Sequence edits in a minibinder against Schistocerca 5-formyltetrahydrofolate cyclo-ligase-like protein

The target is a 5-formyltetrahydrofolate cyclo-ligase-like protein from Schistocerca.

Target sequence: MTATLKAAKNAVRRQMKSVIGALTTEEKLRQSQIVTNMQLLQRPEYKRSRRVAAYVSKADEVGTEQLIRGIIESGRACFIPRYWERESRMEMLRLRSVEELSALPSTAWGISQPSGDDAESRENALLTGGLDLIVVPGRAFTADGGRLGRGGGYYDVYLGRLRPEAGYSGPQPFTVGLAFRQQVLPHLPLDKADVPLHLVLCPPPEAGNT

Starting binder sequence: MTEEERREARARLERLKERLREYIKNNPGLSAEELQVAFLDMAKEEYAKAGIPLTDVTADITFLVAMLELEEEER

Predicted starting complex, target first:
């Protein structure tokens, strides 16, 4: 049998879905607090940032609600993704308050994001000064910045738009992935289309286990 | 992860790939399932030498990466 990159990526996604699904809600919360409160918020890259994009977490991702709250309450500009189905299009749109977060409509796929009309009226990060930091979700990561996403290519396309080769002249954001311990693997099936991150954060291994 | 730990992880994968390449060469016609079983035994040995635990998930994914890299190297 000949292995293909696409098939290998999908096998990893299936395995990670099972691994993450076996974590209790309590354990996901514990790990999320470590990665956000104890790690990301202590990074100099976070502390000096003023314009921050963060994903609105699903149950199978490191939780970001408290992170988003902290971003807004510290006086930083907070942006969240809005996904369009065509061309893997994603934009980072201003979230003005924590109360807005709980009021966002959900898509049929369970994604909390502004509606189409609302999205058109919101501040778009790339049009209003760019981003200092992007907090990136994934299905699996390597410690050196490798990331395997859900398969839509949204973040890889978005990050590609920020390269000087694409005509982008704004600031180069620092990119950080937030991972449960179990999502960090020594190797992943990736290629050049998979844009690496600057940093991947996960909880330390428990004593005697990796 | 330290640079040394990254180097060791890569070296471990390269050793596993070489062992897998030789195994395929010496056992033509094996199914992917048969190769995966053999690879698991190889990975258990390598991880045991390094004193680190090996999960089934890590072994399975490492097998996929090893096969992809070997196929790319053979082109």
């Amino acid at each position: 049998m000949t292995a293909t990159l696409k098939a290998a990526k999908n096998a990893v996604r299936r395995q990670m879905k099972s691994v993450i699904g076996a974590l209790t809600t309590e354990e996901k919360l514990r790990q999320s607090q470590i990665v956000t409160n104890m790690q990301l918020l202590q990074r100099p890259e976070y502390k000096r940032s003023r314009r921050v994009a963060a994903y609105v977490s699903k149950a199978d991702e490191v939780g970001t609600e408290q992170l988003i709250r902290g971003i807004i309450e510290s006086g930083r500009a907070c942006f969240i993704p809005r996904y369009w189905e065509r061309e893997s299009r994603m934009e980072m749109l201003r979230l003005r308050s924590v109360e807005e977060l709980s009021a966002l409509p959900s898509t049929a796929w369970g994604i909390s994001q502004p509606s189409g009309d609302d999205a058109e009226s919101r501040e778009n990060a790339l049009l209003t000064g760019g981003l200092d930091l992007i907090v990136v979700p994934g299905r699996a990561f390597t410690a050196d910045g490798g990331r395997l996403g859900r398969g839509g290519g949204y973040y890889d396309v978005y990050l590609g738009r920020l390269r000087p080769e694409a005509g982008y002249s704004g600031p180069q954001p620092f990119t950080v992935g937030l991972a449960f311990r179990q999502q960090v693997l020594p190797h992943l099936p990736l290629d050049k289309a998979d844009v690496p991150l600057h940093l991947v954060l996960c909880p330390p291994p428990e004593a005697g286990n990796t | 992860m330290t640079e040394e730990e990254r180097r060791e992880a890569r070296a471990r994968l390269e050793r596993l790939k070489e062992r897998l390449r030789e195994y395929i060469k010496n056992n033509p016609g094996l199914s992917a399932e048969e190769l995966q079983v053999a690879f698991l035994d190889m990975a258990k040995e390598e991880y045991a030498k390094a004193g680190i635990p090996l999960t089934d998930v890590t072994a399975d994914i490492t097998f996929l990466v090893a096969m992809l890299e070997l196929e790319e190297e053979e082109r």

All structures and effects on binding described here are computational predictions, not experimental measurements.

Design 1 combines A9S and E72R and is predicted to boost binding. In binder helix 1, S9 keeps the backbone hydrogen bond to target H187 and adds another through its hydroxyl. In helix 3, E72 has no stable partner, whereas R72 hydrogen bonds to the backbone of target L190. Either new bond could explain the gain. Both edits enter the parent sequence, on which subsequent edits are made.

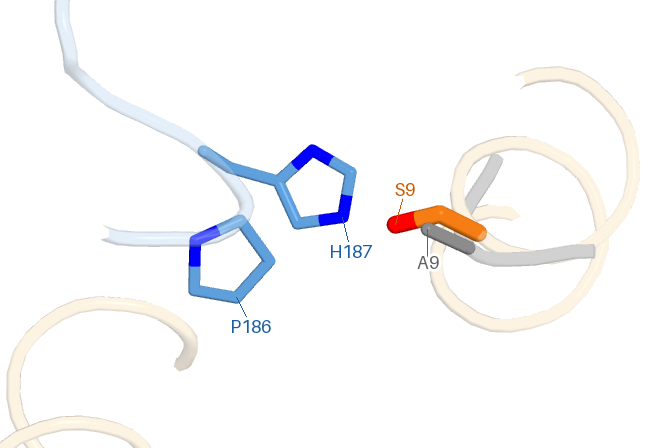
A9S beside target P186 and H187, with the old side chain in gray, the new one in orange and target residues in blue. The close-ups each come from a single predicted structure, whose polar contacts are dashed; the text follows the consensus of the predictions, so the two can differ.

Design 2, with L30Y and V57W, is predicted to diminish binding sharply. Binder loop position 30 engages the target in neither form. In helix 3, V57 rests against target V19, while W57 spreads across Q15, M16, V19 and L185. However, binder D60 loses its hydrogen bond to target Q15, and binder I61 loses contact with target L185, suggesting that the bulky indole displaces its neighbors.

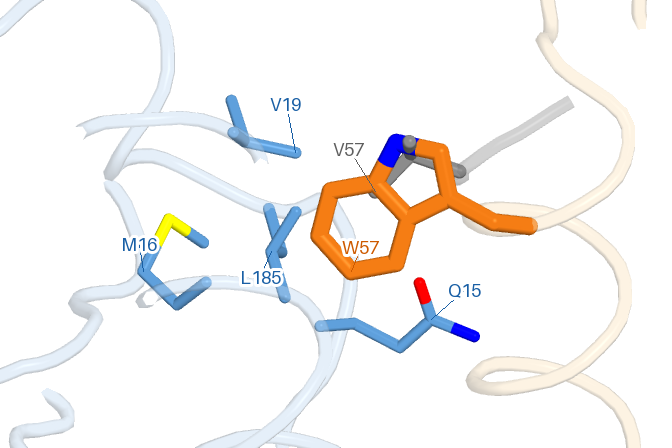
V57W with target Q15, M16, V19 and L185.

Design 3 introduces I61Y, which is predicted to be very harmful. In helix 3, I61 lies against the hydrophobic target residues V12 and L185, but the tyrosine variant cannot be placed reliably. A large ring with a polar tip probably does not fit this space.

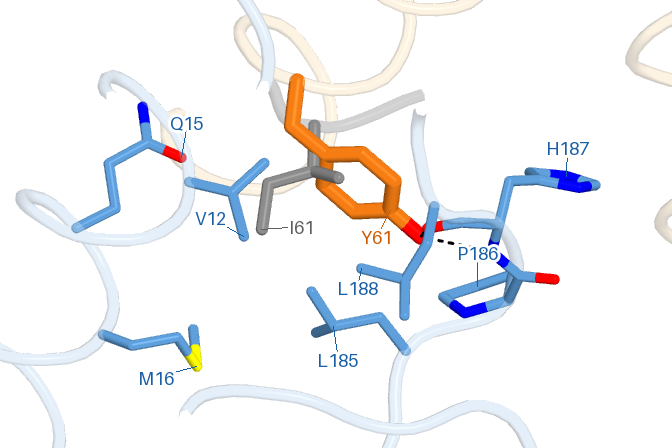
I61Y with target V12, Q15, M16 and L185 through L188.

In design 4, M1F and E71Y are predicted to diminish binding greatly. At the binder's N terminus, F1 retains contact with target A143 and also reaches V184. In helix 3, position 71 switches from target A3 to target M1. These contacts do not explain the loss, and neither aromatic residue can be blamed individually.

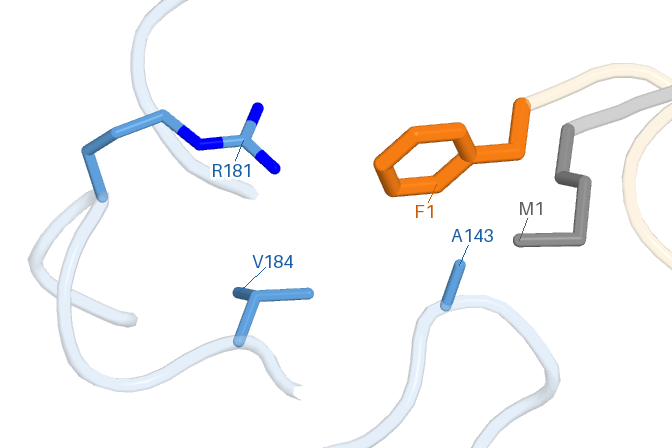
Binder M1F with target A143, R181 and V184.

Design 5 pairs M1L with V65A and is predicted to be strongly harmful. In the parent sequence, binder M1 touches target A143, and V65 in helix 3 nestles against target H187, L188 and P189. Neither replacement can be positioned with confidence. Loss of valine's nonpolar packing is a plausible cause, although V65A is not tested alone.

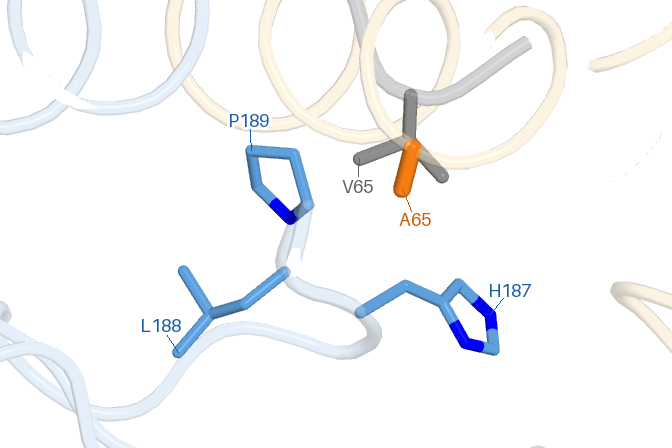
V65A with target H187, L188 and P189.

The helix 3 edits L64I and M67Y in design 6 are predicted to be harmless, with no real gain. L64 only grazes target A8, A11 and V12, whereas I64 sits more firmly against A8 and V12. Y67 gives up the contact that M67 makes with target M1. The effects may cancel or may both be small, and neither edit is kept.

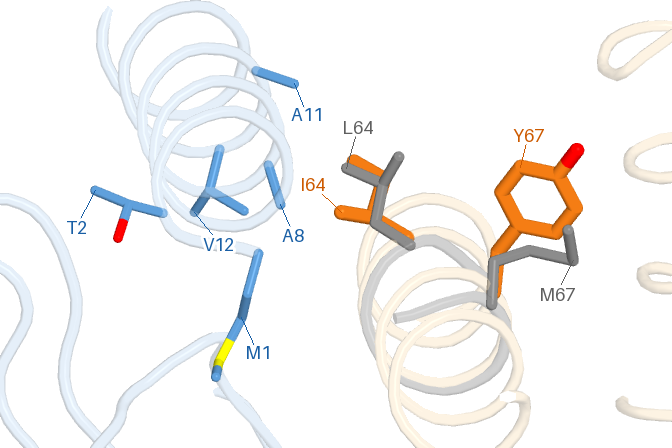
L64I and M67Y with target M1, T2, A8, A11 and V12.

Design 7 carries V65I alone and is predicted to diminish binding severely. I65 meets the same target residues as V65, namely H187, L188 and P189, so no lost partner accounts for the result. Isoleucine is only a methylene larger, which suggests a site with very little spare room.

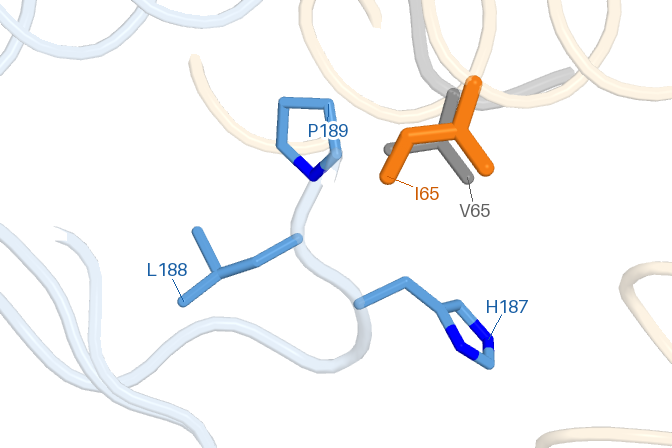
V65I with target H187, L188 and P189.

With M1I and P53H, design 8 is predicted to leave binding about the same. Binder I1 adds target D144 to the A143 contact, and H53 brushes target T210 from a previously unengaged loop position. Binder Y47 and T58 pick up target P186 and L185, respectively, but the D60 hydrogen bond to target Q15 disappears. The exchange appears to bring no net benefit, and the parent sequence stands.

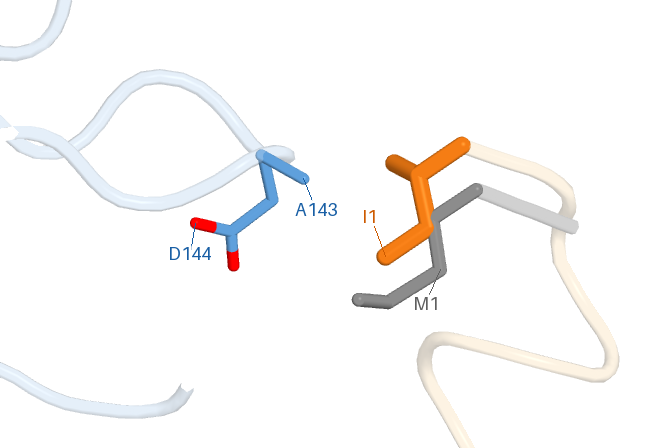
Binder M1I with target A143 and D144.

Design 9 contains S31L and R72F, which together are predicted to be harmful. Binder loop position 31 has no lasting contact before or after. F72 cannot donate the hydrogen bond that R72 makes to the backbone of target L190, and it finds no other partner. The cost could come from that loss or from leaving either new hydrophobic side chain unpaired.

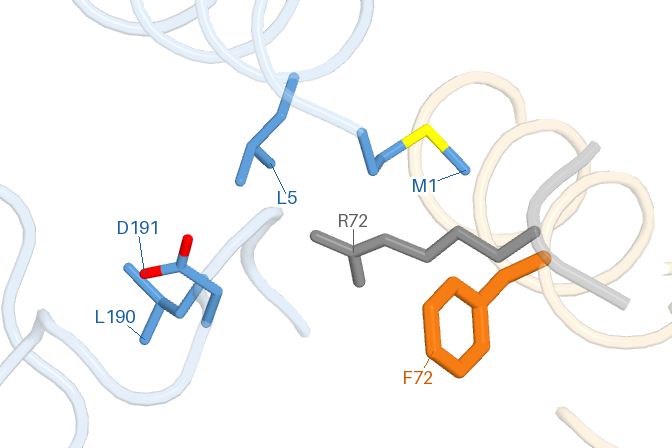
R72F with target M1, L5, L190 and D191.

In design 10, A32F and I61T are predicted to be neutral. In helix 2, F32 loses the contact of A32 with target M1. T61 preserves packing against target V12 and L185 and adds L188, while binder V57 also reaches L185. Position 61 thus seems to accept a smaller beta-branched residue, even a polar one. These edits are not carried forward.

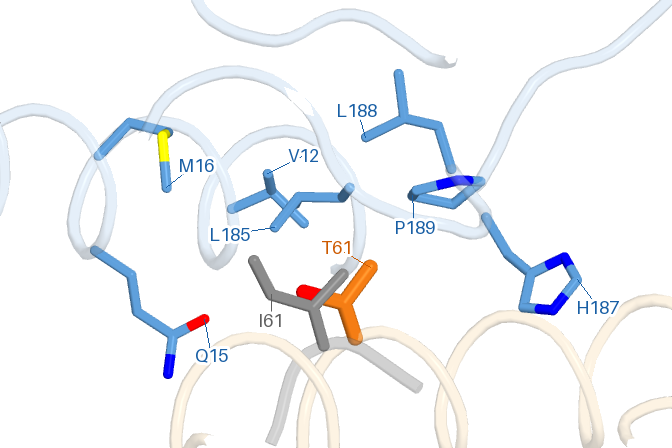
I61T with target V12, Q15, M16, L185 and H187 through P189.

Design 11 combines I61V and T62L and is predicted to boost binding. V61 still contacts target V12 and L185. Next to it in helix 3, T62 only skims target P186 and H187, whereas L62 settles against both. Binder R6 also forms a salt bridge with target D144. Leucine may cover the proline and histidine rings better, though the contributions of the edits cannot be separated. Both join the parent sequence.

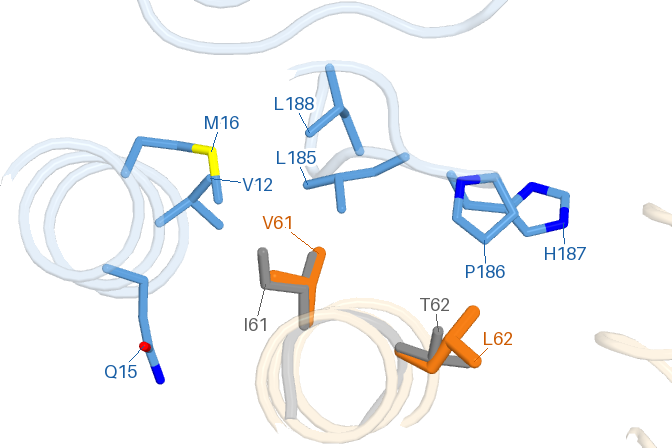
I61V and T62L with target V12, Q15, M16 and L185 through L188.

Design 12 introduces E71R, which is predicted to have little effect on binding. In the current parent sequence E71 lies against target T2 and A3; R71 moves to T4, and binder M67 loses contact with target M1. Tolerance of the reversal suggests that charge matters little here. E71 is retained.

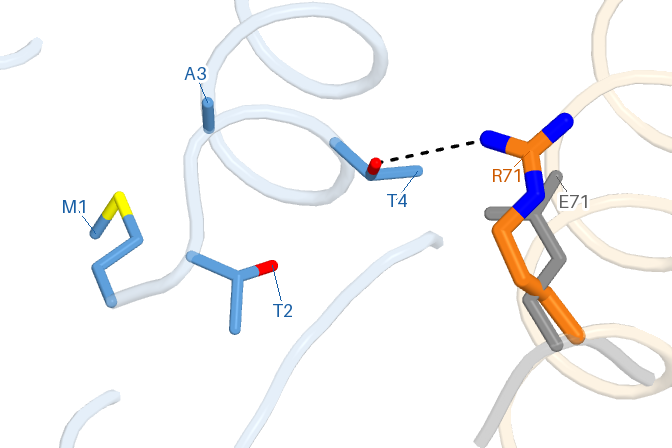
E71R with target M1, T2, A3 and T4.

The R19E edit in design 13 is predicted to be harmless but offers no advantage. Neither side chain at this helix 1 position makes a persistent contact with the target, which probably explains the indifference. The parent sequence is unchanged.

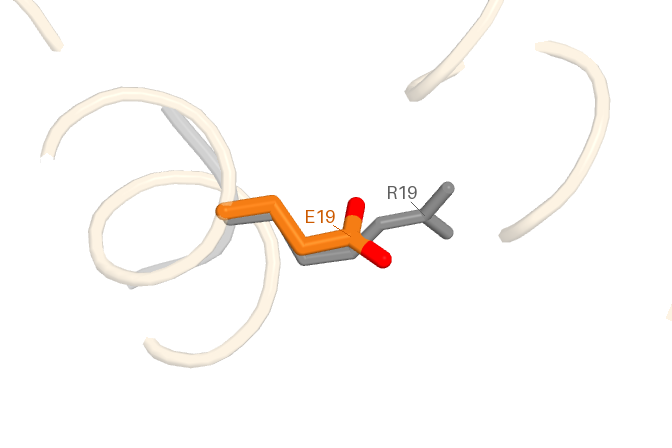
R19E, with no target residue near enough to be drawn.

Design 14 carries L68V, which is predicted to be helpful. In helix 3, L68 contacts target T4, L5 and P189, while V68 keeps only T4 and L5. Binder R10 now meets target H187, binder L64 meets target A8, and binder E71 hydrogen bonds to target T4. The R6 salt bridge is lost, as are the contacts of binder M1 with target A143 and binder A32 with target M1. The shorter side chain may let helix 3 seat better against the target's N-terminal helix. V68 enters the parent sequence.

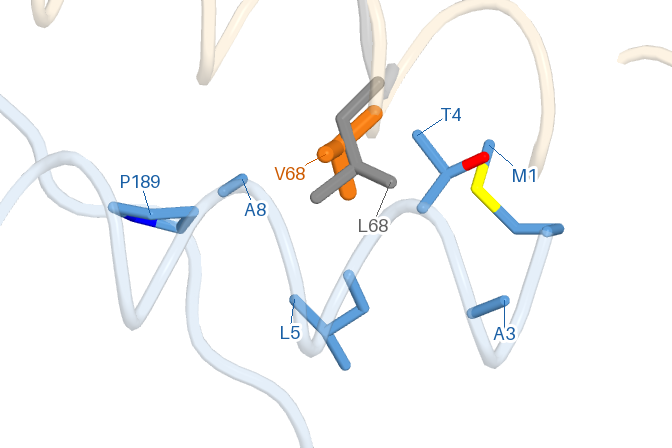
L68V with target M1, A3, T4, L5, A8 and P189.

Design 15, with P53V and D60N, is predicted to leave binding essentially unchanged. Binder position 53 stays unengaged, and in helix 3 the D60 hydrogen bond to target Q15 gives way to a glancing contact. Binder M1 and T58 gain target A143 and L185, respectively, while binder R10 loses target H187. The Q15 bond appears dispensable or compensated here. Neither edit is adopted.

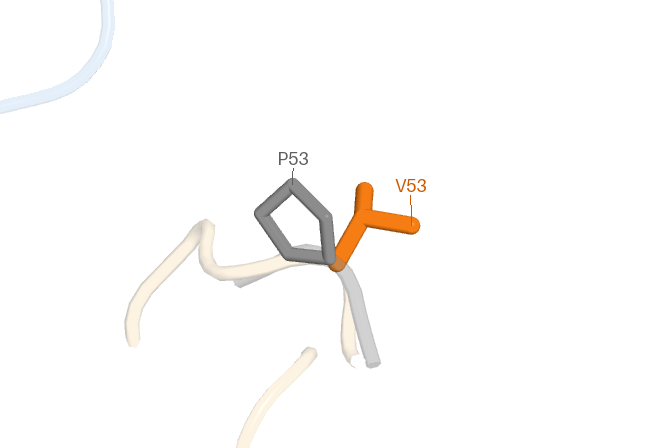
P53V, with no target residue near enough to be drawn.

In design 16, R72L is predicted to be neutral. The hydrogen bond to the backbone of target L190 is replaced by a light touch on target T2. Binder V57 gains target Q15, and binder L64 loses target A8. The edit is not kept, but it suggests that the L190 bond alone may not explain designs 1 and 9.

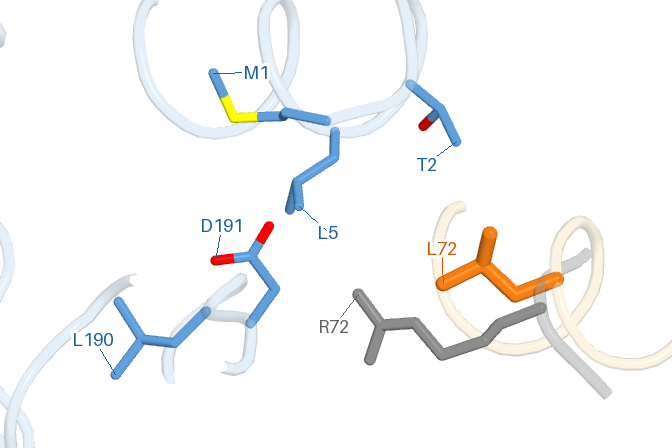
R72L with target M1, T2, L5, L190 and D191.

The best overall is design 14, which carries A9S, I61V, T62L, L68V and E72R. It is predicted to bind far better than the starting binder, and its interface is modelled with confidence.

Final binder sequence: MTEEERRESRARLERLKERLREYIKNNPGLSAEELQVAFLDMAKEEYAKAGIPLTDVTADVLFLVAMVELEREER

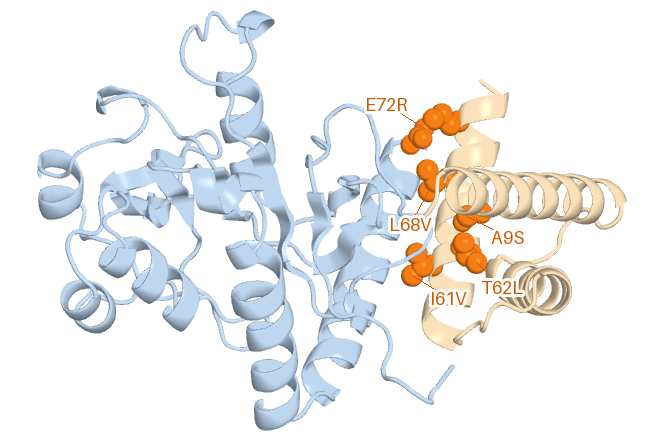
The final complex, with the target in pale blue, the binder in pale orange and side chains that differ from the start as orange spheres.

For this target, the predictions favor a binder helix that lays compact aliphatic side chains against the target's N-terminal helix and its loop from L185 to L190. Binder V57 covers target V19, V61 spans target V12 and L185, L64 meets target A8 and A11, V65 fits against target H187 to P189, and V68 meets target T4 and L5. Size appears to matter: valine is preferred to isoleucine at 65 and to leucine at 68, and position 61 accepts beta-branched residues. Around target H187, the predictions favor a small hydrogen-bonding residue at binder position 9 and leucine at 62, each introduced alongside another edit, with further packing from binder R10 and L13.

The polar contacts of binder D60, E71 and R72 look more replaceable. The predictions disfavor tyrosine at 61 and extra bulk at 65 and, on the less certain evidence of paired edits, tryptophan at 57 and alanine at 65. No design that adds an aromatic residue is predicted to boost binding, even when the ring reaches more of the target.